# Substitutions in a minibinder against a Cytophagales TPR repeat protein

The target is a TPR repeat protein from Cytophagales.

Target sequence: MNSSRLNQLLKFLQEDPNDPFTIYALATEYKTHDASKSRMYFEKLLKDHPDYLPTYYHVAQLYMALGLKQQAEESFLKGIDLAKTQNNSLALRELQNAYNEFLFDDE

Starting binder sequence: MISEKEAEERVREIFKELKDYLKISQATRLKDGSVRVPFLFEDKDGDMVALGLIIYDLEGRPSFENLDTDEPETIPETIERLKKLMQ

Here is the predicted structure of the unmutated complex.
């Protein structure tokens, strides 16, 4: 975790508490060092910014790691639909690959 | 003085070779009239590898601040470093 980045992101959050970029960056920065905070920020994105596409790859992976298969699948499918709507072919490919791995890991 | 929307478009043009790895914030107009555009880059695993700011002054001239390091880095140097990281 980069302490300089974290401090700057927390400052950005104070300036705009509902900026999806800042919330996403905080969620990502906490991912390996404070899983509870990372989950909190990703779930805030789901609630407040359901059209913020980058969230869905990470939150689906989070739910997989927690064993929450129904929530993981729902997150993959929502992300895939949103990527198609936004014409984001890279995100669509990444989400489809991850979803396929999710489906076949149960075999 | 450039608009917030134009500032965002200029940042995307600066990093166009890395567009698939780039995320930017909505631009903010500062009290002095300058426009701030935060940006980040992620690697293929979704880990953040760069966080920075581009600020356009009243004359539309960009300045760059790398938030990952204390060492000064120009925009072309940052692009080259990120290209190597993304390969």
């Amino acid at each position: 975790m980069n302490s300089s980045r974290l401090n700057q992101l927390l400052k950005f959050l104070q300036e705009d508490p509902n900026d999806p970029f800042t919330i996403y960056a905080l969620a990502t920065e906490y991912k390996t060092h404070d899983a509870s905070k990372s989950r909190m920020y990703f779930e805030k994105l789901l609630k407040d910014h359901p059209d913020y596409l980058p969230t869905y790859y990470h939150v689906a992976q989070l739910y997989m790691a927690l064993g929450l298969k129904q929530q993981a699948e729902e997150s993959f499918l929502k992300g895939i639909d949103l990527a198609k709507t936004q014409n984001n072919s890279l995100a669509l490919r990444e989400l489809q690959n991850a979803y396929n791995e999710f489906l076949f890991d149960d075999e | 003085m450039i608009s917030e929307k134009e500032a965002e478009e200029r940042v995307r043009e600066i990093f166009k070779e890395l567009k698939d790895y780039l995320k930017i914030s909505q631009a903010t107009r500062l009290k002095d009239g300058s426009v701030r555009v935060p940006f980040l880059f992620e690697d293929k695993d979704g880990d953040m590898v760069a966080l920075g700011l581009i600020i356009y002054d009243l004359e539309g001239r960009p300045s760059f601040e790398n938030l990952d390091t204390d060492e000064p880095e120009t925009i072309p140097e940052t692009i080259e470093r990120l290209k190597k990281l993304m390969q």

All structures and binding effects described here are computed predictions, not experimental measurements.

## Design 1

K23->G + D45->E is predicted to weaken binding relative to the starting binder, which remains the current lead. In strand 1, binder K23 rests against target Y24 and P54, whereas glycine only grazes target F21. Loop residue E45 gains a backbone hydrogen bond to target K31, apparently too little compensation.

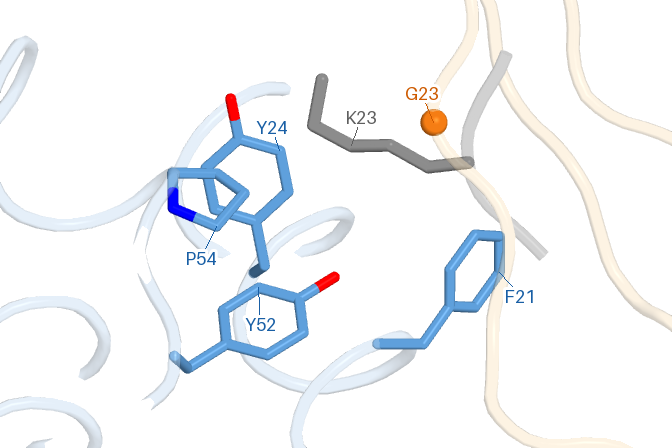
K23->G, with the old side chain in gray, the new residue in orange, and target F21, Y24, Y52 and P54 in blue. Throughout, dashed lines are the polar contacts of just the one model drawn; the description keeps to bonds found in a majority of the models.

## Design 2

R10->K + D20->G is predicted to be harmless but brings no gain, so it is not kept. Binder position 10, in helix 1, makes no lasting target contact with either side chain. Glycine removes the packing of loop residue D20 against target L90, which appears dispensable.

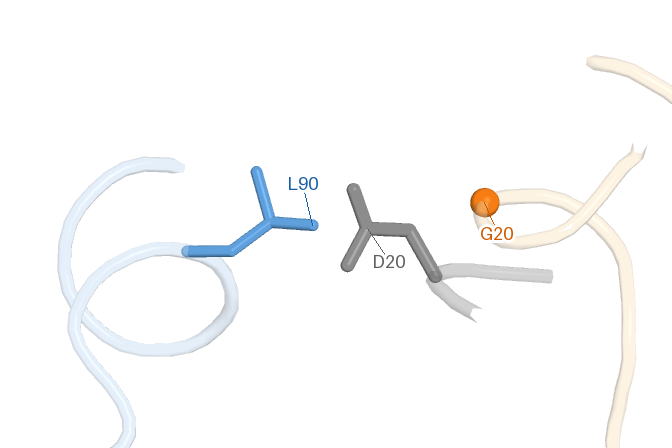
D20->G near target L90.

## Design 3

R36->M + D68->P is expected to reduce affinity sharply. In the current lead, R36 in strand 2 forms a salt bridge with target E15, and loop residue D68 forms another with target R5. Neither replacement is charged, which may matter, but the modelled complex is too uncertain to show new contacts.

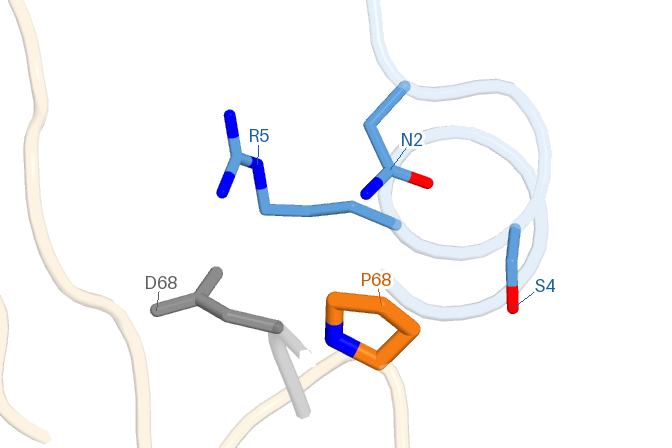
D68->P with target N2, S4 and R5.

## Design 4

K23->F + M48->I is predicted to strengthen binding, and this design becomes the current lead. Binder F23 meets target Y24 and P54 as lysine does, but with a more hydrophobic surface. Loop residue I48 keeps methionine's packing against target R5, A25 and T28 and adds a backbone hydrogen bond to R5. Either substitution could supply the gain.

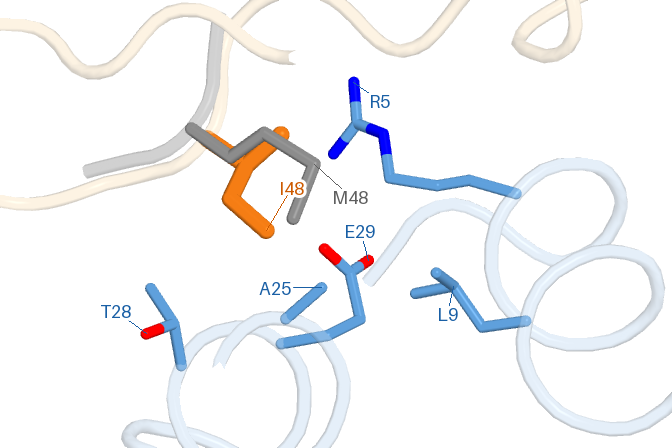
M48->I among target R5, L9, A25, T28 and E29.

## Design 5

With I48->M + V49->P + A50->F, the complex is predicted to be destabilized. Methionine lacks isoleucine's contact with target T28, and binder D47 loses its salt bridge to target K31. Binder positions 49 and 50 only brush target R5 before and after, although proline, lacking a backbone NH, may disturb strand 3.

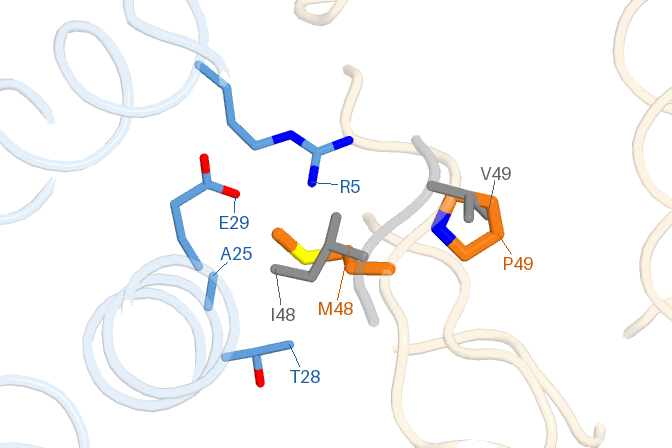
I48->M + V49->P beside target R5, A25, T28 and E29.

## Design 6

S25->T + P38->V is expected to enhance affinity, and both substitutions join the current lead. In strand 2, V38 reaches target F12 as well as F21, while T25 in strand 1 touches F21 less than serine does. Binder I24 takes over from F23 against target Y24 and P54 and also meets F21. Valine suits both a strand and aromatic neighbours, but its share of the gain is not isolated.

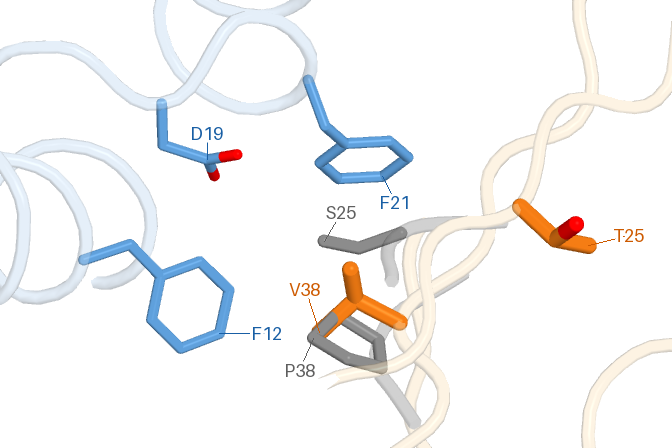
S25->T + P38->V facing target F12, D19 and F21.

## Design 7

Q26->M + G46->E + L51->D is predicted to be very harmful. Binder L51, in strand 3, lies against target R5, L9 and F21. Aspartate forms a salt bridge with R5 but abandons both hydrophobic partners, a plausible cause. In strand 1, M26 gives up a hydrogen bond to target D19, while loop residue E46 trades a backbone hydrogen bond to target K31 for contacts with Y57 and H58.

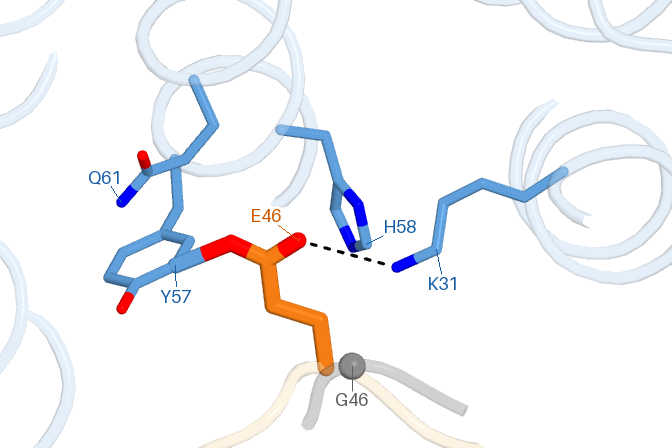
G46->E with target K31, Y57, H58 and Q61.

## Design 8

V38->P + D47->N + I48->M is predicted to weaken binding greatly. P38 loses target F12, N47 cannot keep the salt bridge to target K31, and M48 lacks the backbone hydrogen bond to target R5. Binder F23 also replaces I24 against target Y24 and P54. Reversing substitutions from both earlier gains may explain much of the loss.

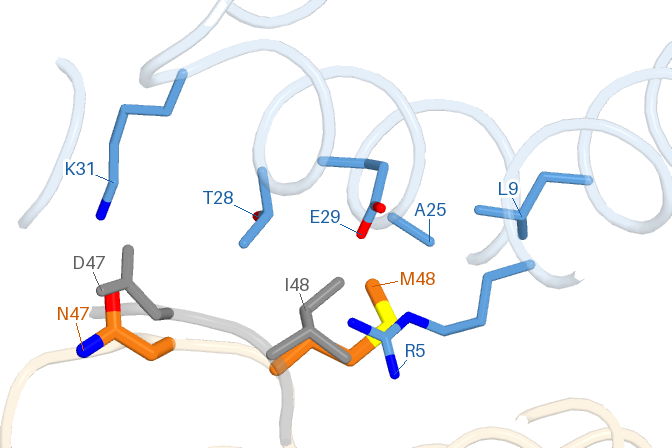
D47->N + I48->M near target R5, A25, T28 and K31.

## Design 9

For D47->Y + I48->W, a large reduction in affinity is expected. Tyrosine removes the salt bridge to target K31, and tryptophan keeps none of isoleucine's contacts with target R5, A25 and T28. The indole ring is probably too bulky for this site.

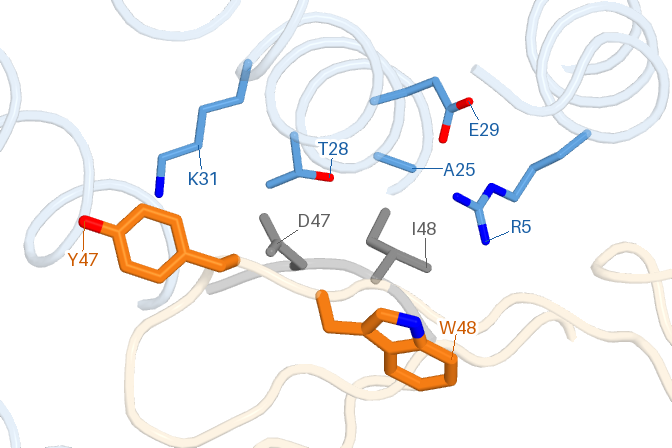
D47->Y + I48->W with target R5, A25, T28 and K31.

## Design 10

L40->T + V49->L + A50->E is predicted to destabilize the complex severely. In the current lead, L40 in strand 2 sits against target F21, Y24 and A25, while V49 and A50 hardly reach the target. A smaller, polar threonine may suit that patch poorly, but no reliable binding arrangement emerges to support this.

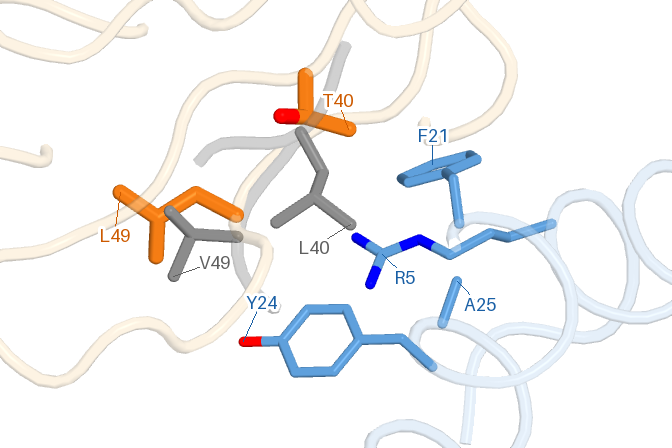
L40->T + V49->L with target R5, F21, Y24 and A25.

## Design 11

Q26->M + D68->L is expected to leave affinity about unchanged and is not adopted. M26 loses the hydrogen bond to target D19 but lies against D19 and F21. L68 exchanges the salt bridge with target R5 for packing against Q8, keeping its backbone hydrogen bond to target N2. New hydrogen bonds from binder D70 to target S3 and S4 may offset the losses.

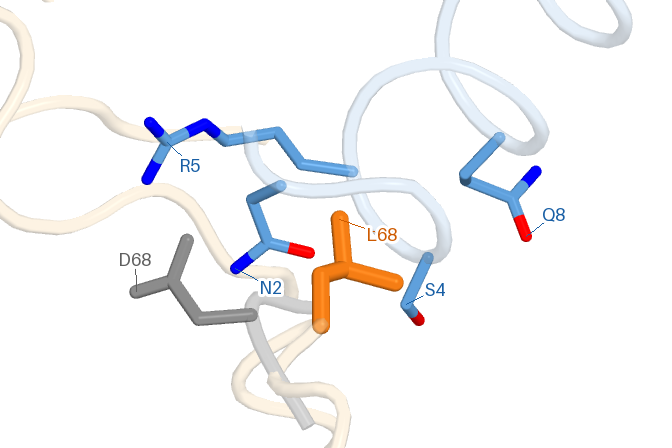
D68->L beside target N2, S4, R5 and Q8.

## Design 12

L22->H + L51->E is predicted to be strongly harmful. Like aspartate in design 7, E51 pairs with target R5 but loses L9 and F21, and it also sits near the like charge of target E29. H22, in strand 1, gains contacts with target L90 and E94. Both designs suggest that a salt bridge cannot replace hydrophobic packing at binder position 51.

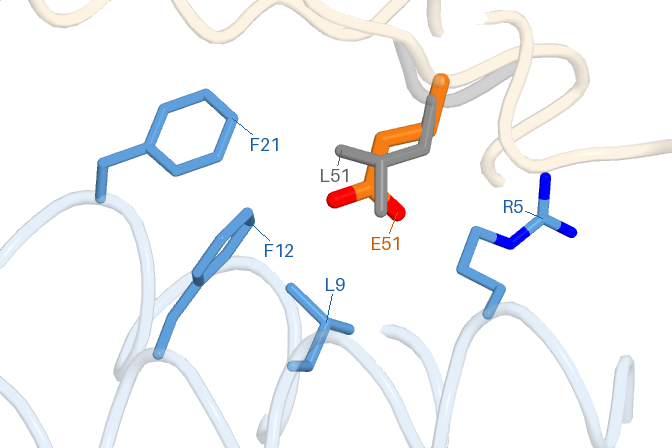
L51->E among target R5, L9, F12 and F21.

## Design 13

With Q26->D + G46->N, predicted binding is essentially unchanged, and the current lead stands. D26 stays against target F21 but replaces the hydrogen bond to target D19 with a close approach of like charges. N46 keeps the backbone hydrogen bond to target K31 and adds packing against Y57 and H58. The effects may cancel, or both may be small.

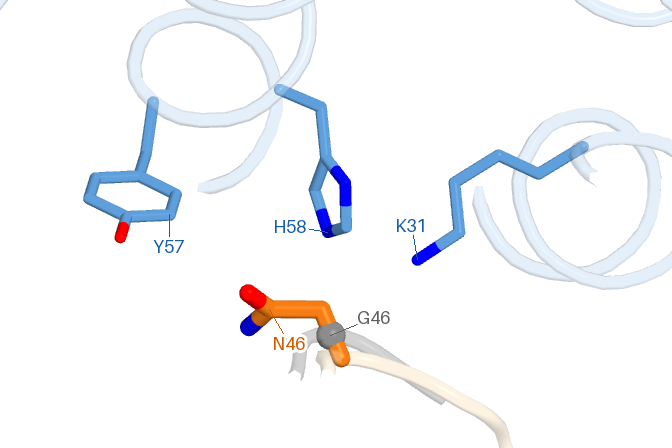
G46->N near target K31, Y57 and H58.

## Design 14

E42->V + I48->Q is expected to reduce affinity substantially. In strand 2, valine touches target T28 but cannot make glutamate's hydrogen bonds to target Y24 and H58. Q48 adds hydrogen bonds to target R5, T28 and the A25 backbone, yet these may not repay the cost of removing its amide from water. Either substitution could be responsible.

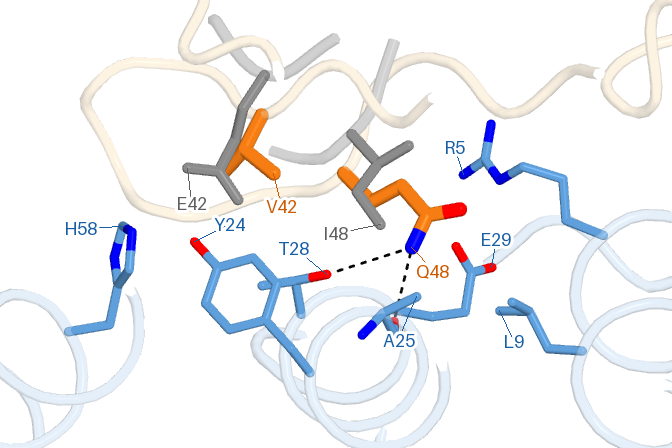
E42->V + I48->Q with target R5, Y24, A25, T28 and H58.

## Design 15

R36->F + V38->F + F39->I, all in strand 2, is predicted to destabilize the complex markedly. F36 loses the salt bridge to target E15 and finds no stable replacement. F38 still meets target F12 and F21, but its bulk may shift the binder, whose E42 loses its hydrogen bond to target H58. Binder position 39 only skims the target in either form.

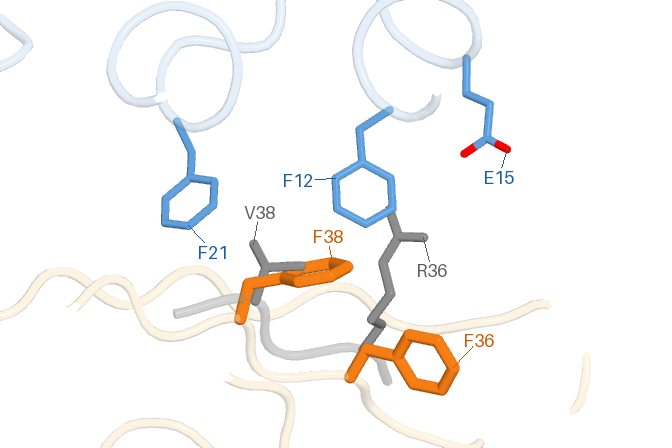
R36->F + V38->F with target F12, E15 and F21.

## Design 16

F23->M + D47->N + A50->F is predicted to be helpful, and this design becomes the current lead. The contacts do not explain the gain. Binder position 23 has no persistent target contact before or after, position 50 still only grazes target R5, and N47 gives up the salt bridge to target K31.

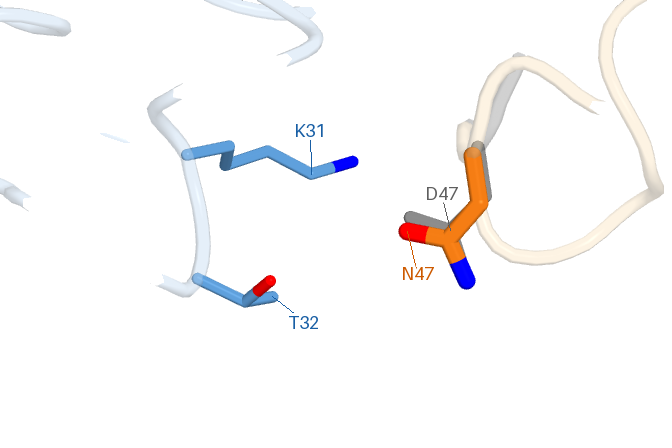
D47->N beside target K31 and T32.

## What the predictions favor

Design 16 is the best overall, with a confidently modelled interface and much stronger predicted binding than the starting binder. Its net change is K23->M + S25->T + P38->V + D47->N + M48->I + A50->F.

Final binder sequence: MISEKEAEERVREIFKELKDYLMITQATRLKDGSVRVVFLFEDKDGNIVFLGLIIYDLEGRPSFENLDTDEPETIPETIERLKKLMQ

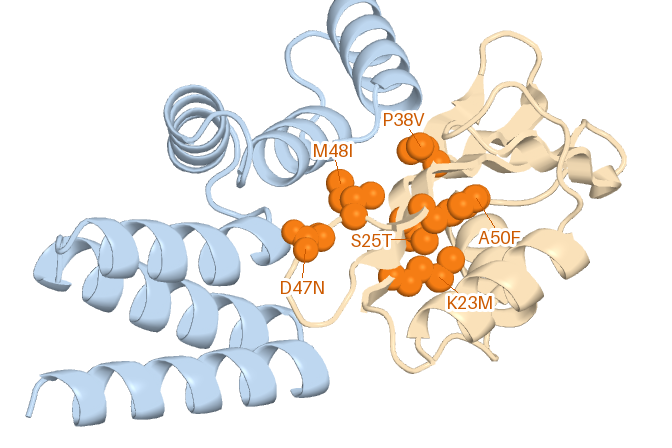
The final complex, with the target in pale blue, the binder in pale orange and side chains that differ from the start as orange spheres.

The predictions favor a sheet of moderately sized aliphatic side chains around target F21. Binder I24, V38, L40 and L51 all touch it, and together they also cover target L9, F12, Y24 and P54. Beside them, isoleucine is favored at binder position 48, against target R5, A25 and T28, while binder L67 lies against target Q8 and F12.

Polar contacts surround this core. Binder E42 offers a carboxylate to target Y24 and H58, and the binder's loops make backbone hydrogen bonds to target N2, S4, R5 and K31. Binder Q26 and D68 appear replaceable in some combinations, and the salt bridge from binder position 47 is not required.

The predictions argue against acidic residues at binder position 51 and against tryptophan, glutamine or a return to methionine at 48. Proline or phenylalanine at 38, threonine at 40, proline at 49 or 68, and hydrophobic replacements for R36 or E42 also accompany weaker predicted binding. Each occurs only alongside other substitutions, so these cautions are inferences. Overall, the predictions favor preserving close hydrophobic packing over exchanging it for extra salt bridges or hydrogen bonds.